Scientist: The target is a cyclophilin-like domain-containing protein from Pediococcus: MKITFNESAYLLEPEKNHTAAAIQKKFPQTLTLQRRGDIEYYAKLAFQPVTVGVTTTAQIHAGGLYYYEDWNVLSFQLQGADITPFKMIYLGELESTFVRLLRDAQSELTVKLSND

The starting binder is a nanobody: EVQLVESGGRLVRTGGSLRLSCAASGSISNFLLLGWFRQAPGKEREVVALILNSGGPTWHADFVKGRFTISRDNAKNTVYLQMNSLKPEDTAVYYCAASRTGVTSWYWGQGTQVTVSS

This is the structural model for those sequences.
């Protein structure tokens, strides 16, 4: 799977779970990402993927792509944390070159998520 | 370094409402977690409500669900606790708290006293 930003493509390594698969079925998706400090970029989804029975985690790491069910949001994480009592669904891993790019990027940016 | 200053604690009657405020000396947008804790005499400090600044979800302890609401205003560098349907057991010193990395390291305010009379 690929993330396209400014005509460059970056690898997205998906996790094997029903939520990640449901999101992939809706690709391609163009998302406008909003930045929050040095913590994340996030975007609201236009659809609600299935989450029943999918493992959640409070342990977040830099470079992870996550889904917040309660807010219907994808989160592109720039730093690690223990977010207990909150939980997210791990969706996969962002390519390290893309994570480095995001650390110095502007407050709003557009990406395309695709299967190929 | 950040300093947190609570305000709004006072004496109220059972069933009353109160809004607590927490002013921060620095930007609250750089904290991962923002929250309110409380400590009653002879009891351990306990979490009341939290905001996860990543995306903005909130969490409330069961003993305040439906009665208390945490919120924030990033432009004013302020965290709020709206307290409704107050009970005598809500009597405590309320502390504002912030963390950059998660549950293990907190900056604390000095506290504000809330007293709920029957």
């Amino acid at each position: 799977m690929k993330i396209t930003f400014n005509e460059s493509a970056y690898l997205l390594e998906p996790e094997k779970n029903h939520t990640a698969a449901a999101i992939q079925k809706k690709f391609p998706q163009t998302l406008t990402l909003q930045r929050r400090g040095d913590i994340e970029y996030y975007a609201k989804l236009a659809f609600q993927p299935v989450t029943v029975g999918v493992t959640t985690t409070a342990q977040i790491h830099a470079g992870g792509l996550y889904y917040y069910e309660d807010w219907n949001v994808l989160s592109f994480q720039l730093q690690g944390a223990d977010i207990t009592p909150f939980k997210m669904i791990y969706l996969g891993e962002l390519e390290s070159t893309f994570v480095r790019l995001l650390r110095d990027a502007q407050s709003e940016l557009t990406v395309k998520l695709s299967n190929d | 370094e950040v300093q947190l200053v609570e305000s709004g604690g006072r004496l109220v009657r059972t069933g009353g409402s109160l809004r607590l405020s927490c002013a921060a000396s620095g930007s609250i947008s750089n904290f991962l977690l923002l929250g309110w804790f409380r400590q009653a005499p002879g009891k351990e400090r306990e979490v009341v409500a939290l905001i996860l600044n990543s995306g903005g979800p909130t969490w409330h302890a069961d003993f305040v669900k439906g009665r208390f609401t945490i919120s924030r205003d990033n432009a004013k560098n302020t965290v709020y606790l709206q307290m409704n349907s107050l009970k005598p057991e809500d009597t405590a010193v309320y502390y504002c708290a912030a963390s950059r990395t998660g549950v293990t390291s907190w900056y604390w305010g000095q506290g504000t006293q809330v007293t709920v009379s029957s």

Where do they meet?

Colleague: The site spans target strands carrying R36, E40 and Y68, and loops carrying W71 and Q79 through F86. Numbering is sequential along each chain, not an antibody scheme. All structures and binding changes here are computed predictions, not observations.

Scientist: Take the best binder so far as the reference. What about L32Y/V103N, in CDR1 and CDR3?

Colleague: L32 rests on target I83, and V103 grazes target D82 and T84. Predicted binding is far stronger, so this mutant becomes the reference. Y32 lies against target I39, Q79, A81 and I83, hydrogen-bonding to Q77 and the Q79 backbone. N103 bonds to the target backbone at D82 and T84. Both plausibly help by satisfying polar groups.

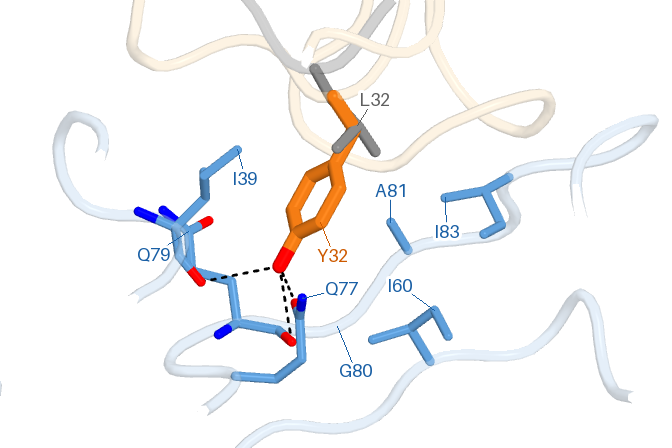
L32Y near target I39, Q77 and I83, with the old side chain gray, the new orange and target residues blue. Dashes in these pictures mark polar contacts in a single prediction; the text goes by what most predictions agree on, which may be fewer bonds.

Scientist: And Y32D/L33D?

Colleague: Y32 has the contacts just described, and neighboring L33 meets target F86. The mutant is far less likely to bind, by the model. No reliable pose emerges, perhaps because two carboxylates are costly to bury against hydrophobic side chains.

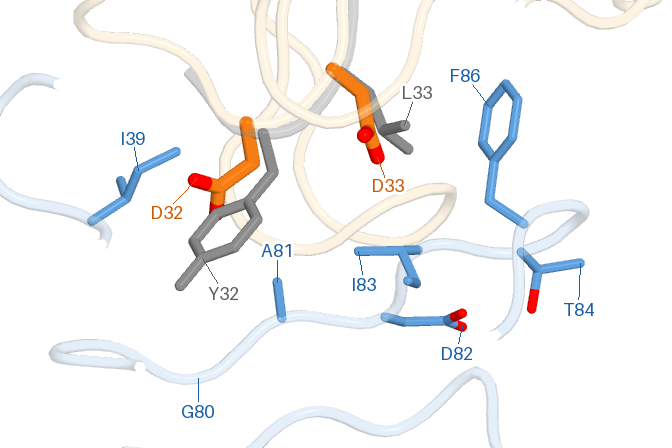
Y32D/L33D laid onto the reference pose, near target I39, I83 and F86.

Scientist: What does G56A/T58D do in CDR2?

Colleague: G56 only brushes target W71, as T58 does target F86. The pair is predicted to impair binding. A56 gains packing and a backbone hydrogen bond with W71, while D58 stays peripheral, so the contacts don't explain the loss.

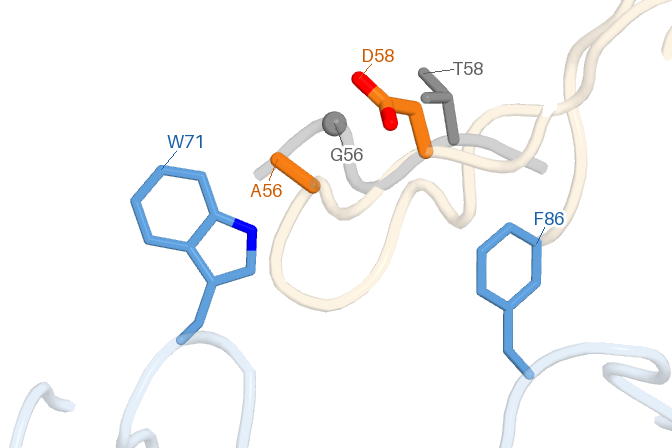
G56A/T58D beside target W71 and F86.

Scientist: How about L50R/S54D, also in CDR2?

Colleague: L50 sits against target P85 and F86, and S54 hydrogen-bonds to target E40. Predicted binding is much weaker. R50 keeps the packing and bonds to the target T84 backbone, but the E40 bond disappears, as does binder N53's bond to target R36. Burying arginine or placing an acid near E40 could be responsible.

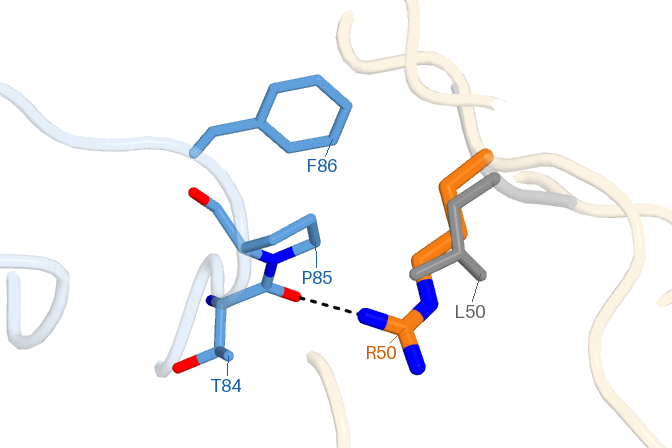
L50R beside target T84, P85 and F86.

Scientist: And W59M alone?

Colleague: W59, in CDR2, covers target P85 and F86. Predicted binding is essentially unchanged, and the reference stays. Methionine covers the same pair, suggesting that an aromatic ring is unnecessary here.

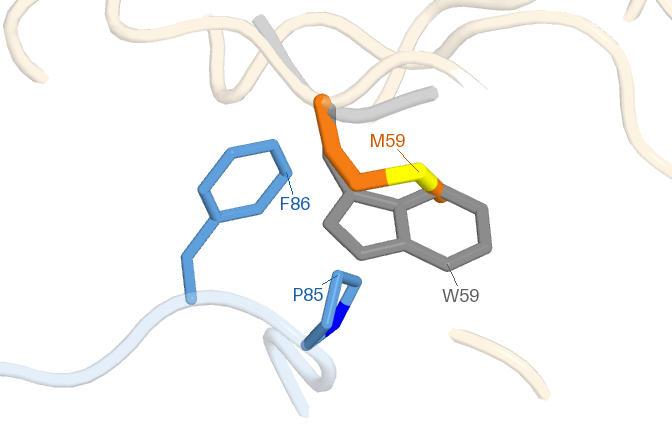
W59M against target P85 and F86.

Scientist: What about S54G?

Colleague: That removes the hydroxyl bonded to target E40. The mutant performs comparably in silico and is not kept. G54 skims target R36, and binder Y32 gains a bond to the target G80 backbone. The E40 bond seems dispensable, or its loss is offset.

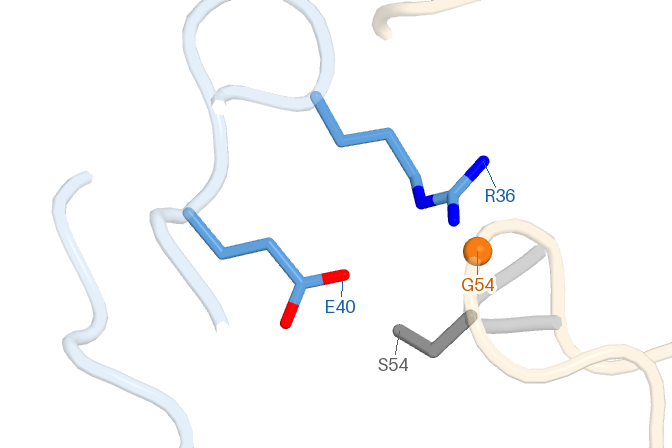
S54G near target R36 and E40.

Scientist: How does Y32R/R100W fare?

Colleague: Y32 packs and hydrogen-bonds around target Q77 and Q79, while R100, in CDR3, hardly reaches target Q79 through A81. The mutant underperforms in silico. R32 retains the hydrogen bonds but loses packing on Q79, which W100 now contacts. Tyrosine's ring may matter, though either replacement could carry the cost.

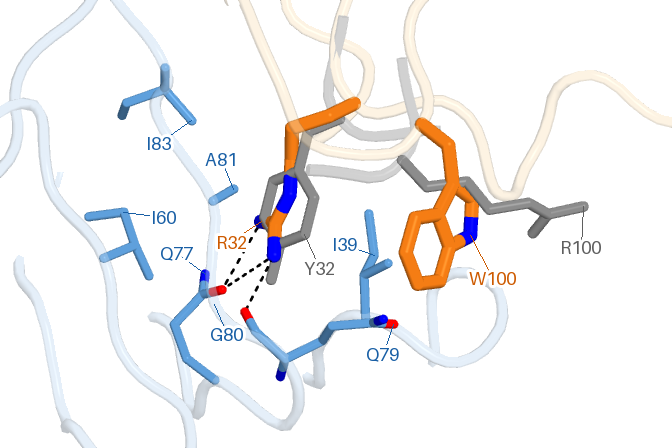
Y32R/R100W among target I39, Q77, Q79 and A81.

Scientist: And L52N/G55F, in CDR2?

Colleague: L52 nestles among target Y68, I83 and F86, and G55 grazes target R36 and W71. Predicted binding stays about level, so neither replacement is retained. N52 keeps only F86, whereas F55 reaches target Y42, W71 and V73. A hydrophobic gain may cancel a hydrophobic loss.

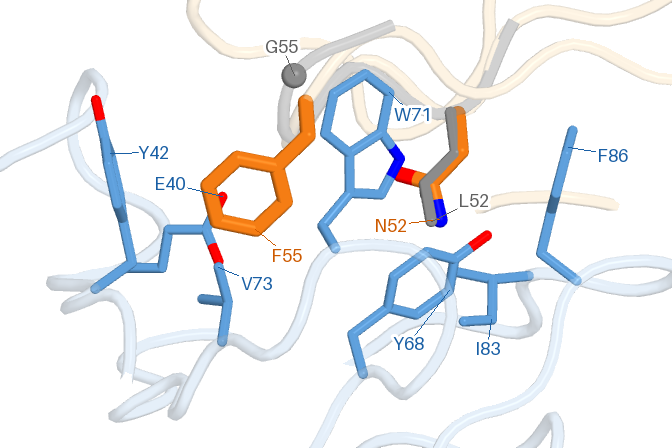
L52N/G55F among target Y42, Y68, W71 and F86.

Scientist: What happens with Y32W/T58Y?

Colleague: Y32 bonds to target Q77 and Q79, and T58 scarcely meets target F86. Predicted binding is weaker. W32 packs broadly, reaching target M88, but makes neither hydrogen bond, and Y58 remains marginal. Losing tyrosine's hydroxyl is a plausible cause, although backbone bonds also shift elsewhere.

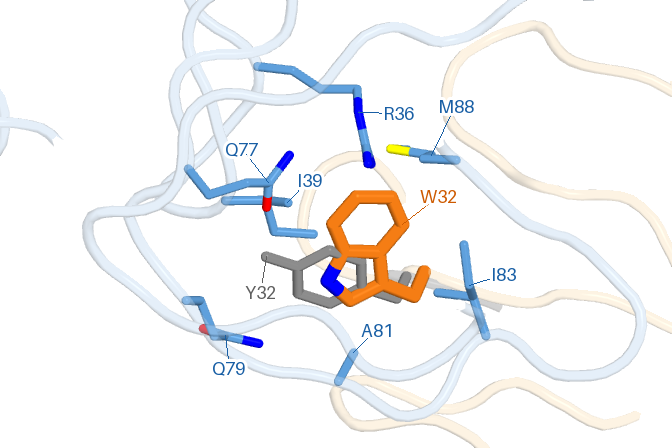
Y32W near target I39, Q77, Q79 and M88.

Scientist: And G55F/G56A?

Colleague: Both glycines lightly touch target W71, and G55 also target R36. The pair is predicted to improve binding and joins the reference. F55 lies against target Y42, W71 and V73, while A56 has no lasting contact. Covering that largely aromatic patch with binder L52 intact probably helps, though neither replacement is isolated.

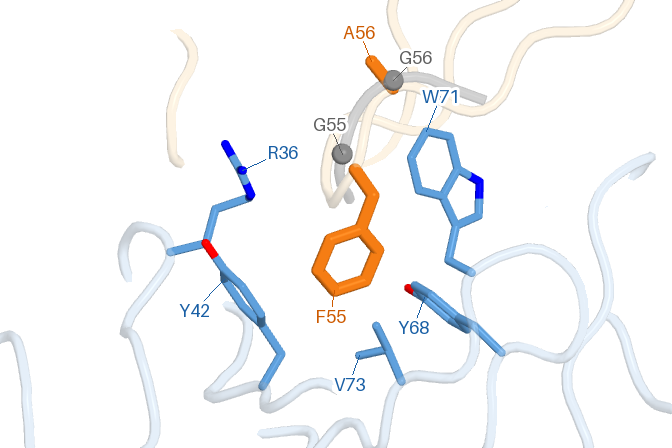
G55F/G56A near target Y42, W71 and V73.

Scientist: What about L33W/F55D?

Colleague: L33 now contacts target I83 and F86, and F55 covers the aromatic patch. The mutant underperforms badly in silico and has no dependable pose. Tryptophan may crowd the interface, and aspartate probably suits that patch poorly.

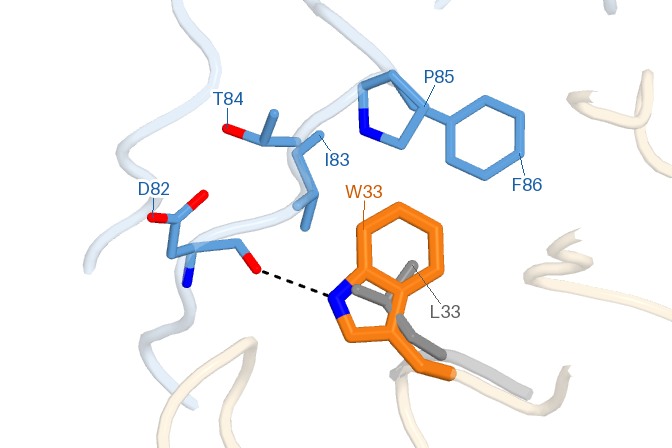
L33W beside target I83, T84 and F86.

Scientist: And N53E, in CDR2?

Colleague: N53's backbone hydrogen-bonds to target R36. The mutant is more likely to bind, by the model, and becomes the reference. E53 lies along target R36 and I39, while binder Y32 and R100 gain bonds to target G80 and Q79, respectively. The longer side chain and its negative charge near arginine may both contribute.

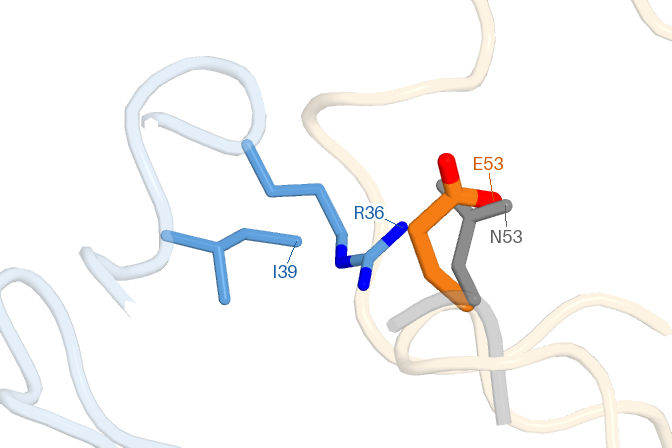
N53E beside target R36 and I39.

Scientist: How about T58M/N103H?

Colleague: T58 skirts target F86, and N103 bonds to the target backbone at D82 and T84. Predicted binding hardly moves, leaving the reference as it is. M58 remains peripheral. H103 loses the D82 bonds but keeps the T84 bond and packs against both residues, which may compensate.

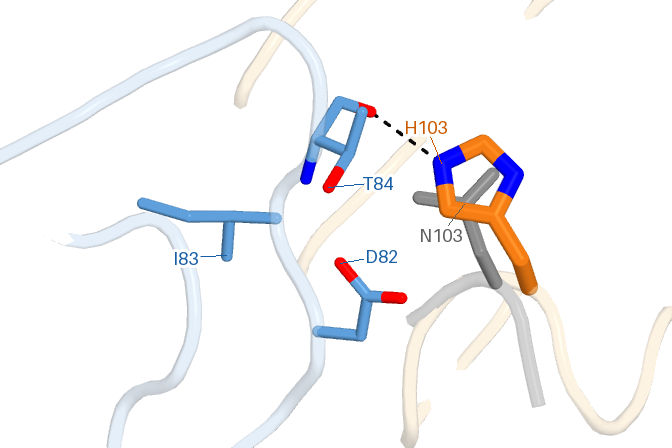
N103H near target D82, I83 and T84.

Scientist: What does Y32D do by itself?

Colleague: Y32 contacts target I39, Q79, G80, A81 and I83, bonding to Q77 and the G80 backbone. The replacement is predicted to impair binding severely, and no trustworthy pose remains. This isolates position 32, where a short, charged side chain apparently cannot supply tyrosine's reach and packing.

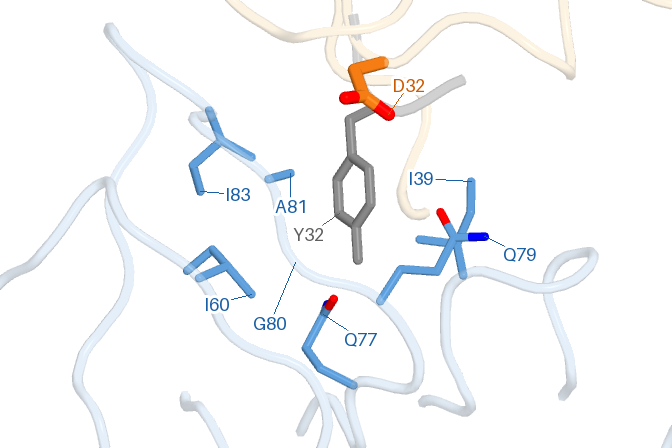
Y32D among target I39, Q77, G80 and I83.

Scientist: And E53N/S54I?

Colleague: E53 leans on target R36 and I39, and S54 bonds to target E40. The mutant is less likely to bind, by the model. N53 returns to its backbone bond with R36, and I54 presses against E40. Undoing N53E probably costs something, and a nonpolar group beside a carboxylate may add to it.

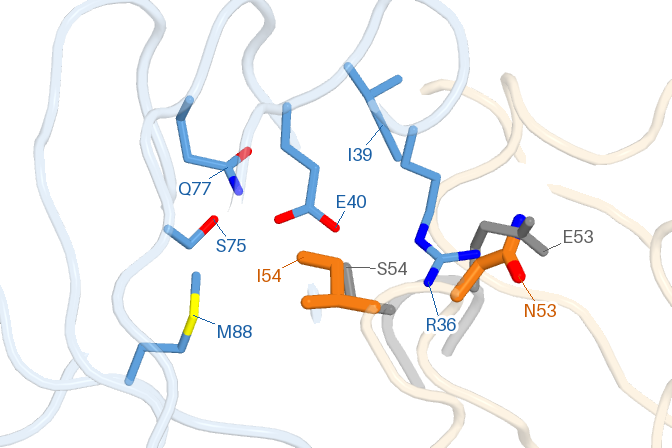
E53N/S54I near target R36, I39 and E40.

Scientist: What about Y32V/P57L?

Colleague: Y32 holds its network around target Q77, and P57, in CDR2, rests on target F86. Predicted binding is far weaker. V32 touches only target I39 and A81, without hydrogen bonds, while L57 adds target D70 and W71. The lost tyrosine is the likelier cause, though removing proline could also loosen the loop.

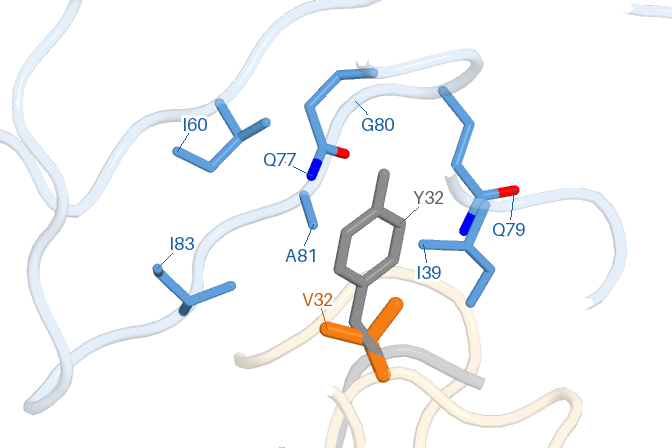
Y32V near target I39, Q77 and A81.

Scientist: And L33W/T58I?

Colleague: L33 abuts target F86, which T58 merely grazes. The mutant greatly underperforms in silico, with no convincing pose. Both mutants containing L33W behave this way, suggesting too much bulk, but each carries a second replacement.

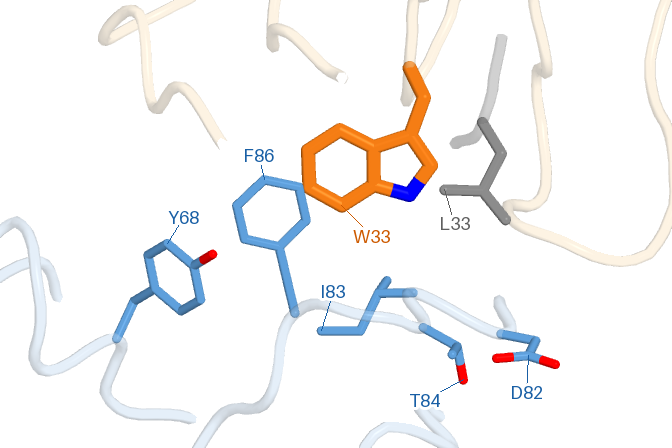
L33W near target Y68, I83 and F86.

Scientist: How does F31W/N103V fare?

Colleague: F31, in CDR1, has no persistent target contact, while N103 bonds to target D82 and T84. The pair is predicted to impair binding sharply. W31 gains a backbone bond to target R36, but V103 simply rests on T84. Losing the hydrogen bonds at 103 is the probable cause, although W31 may contribute.

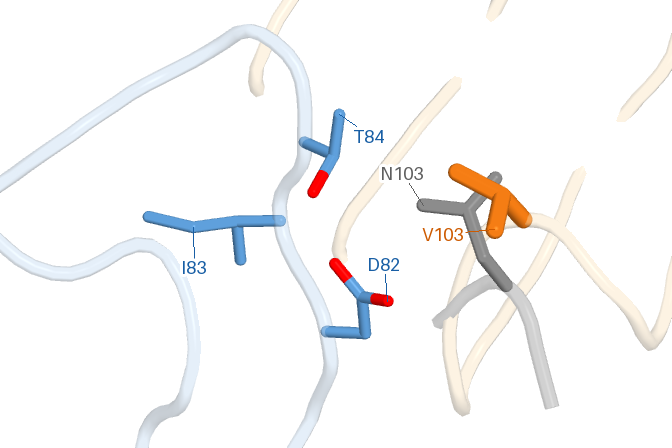
N103V beside target D82, I83 and T84.

Scientist: Which design ranks highest overall?

Colleague: The one carrying L32Y/N53E/G55F/G56A/V103N, with a confidently modelled interface and far stronger predicted binding than the start: EVQLVESGGRLVRTGGSLRLSCAASGSISNFYLLGWFRQAPGKEREVVALILESFAPTWHADFVKGRFTISRDNAKNTVYLQMNSLKPEDTAVYYCAASRTGNTSWYWGQGTQVTVSS

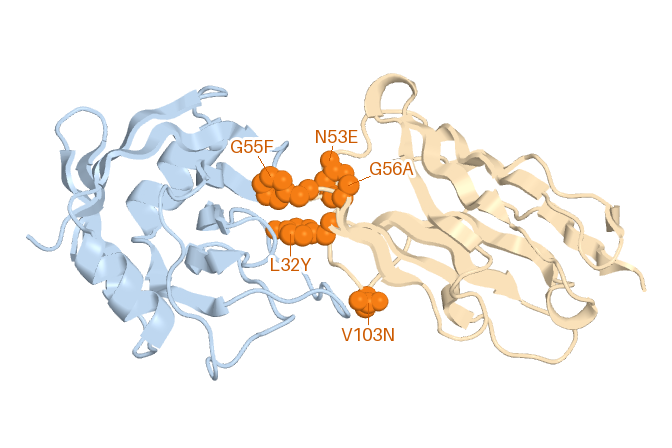
The final complex, with the target pale blue, the binder pale orange and side chains differing from the start as orange spheres.

Scientist: So what does this target want from a binder?

Colleague: The predictions favor tyrosine at binder position 32, combining packing on target I39 and I83 with a hydrogen bond to Q77, and glutamate at 53, beside target R36. On evidence from paired replacements, they also favor phenylalanine at 55, over target Y42, W71 and V73, and a hydrogen-bonding side chain at 103, asparagine or histidine, facing target D82 and T84.

Around target F86, they favor keeping the binder hydrophobic, with L33, L50, L52, P57 and either tryptophan or methionine at 59. Binder position 54 accepts serine or glycine, and no replacement tried at 58 gains a real contact. The clearest thing to avoid is aspartate at 32. Less certainly, the predictions also disfavor valine, arginine or tryptophan there, bulk or negative charge at 33, arginine at 50, aspartate at 54 or 55, and valine at 103.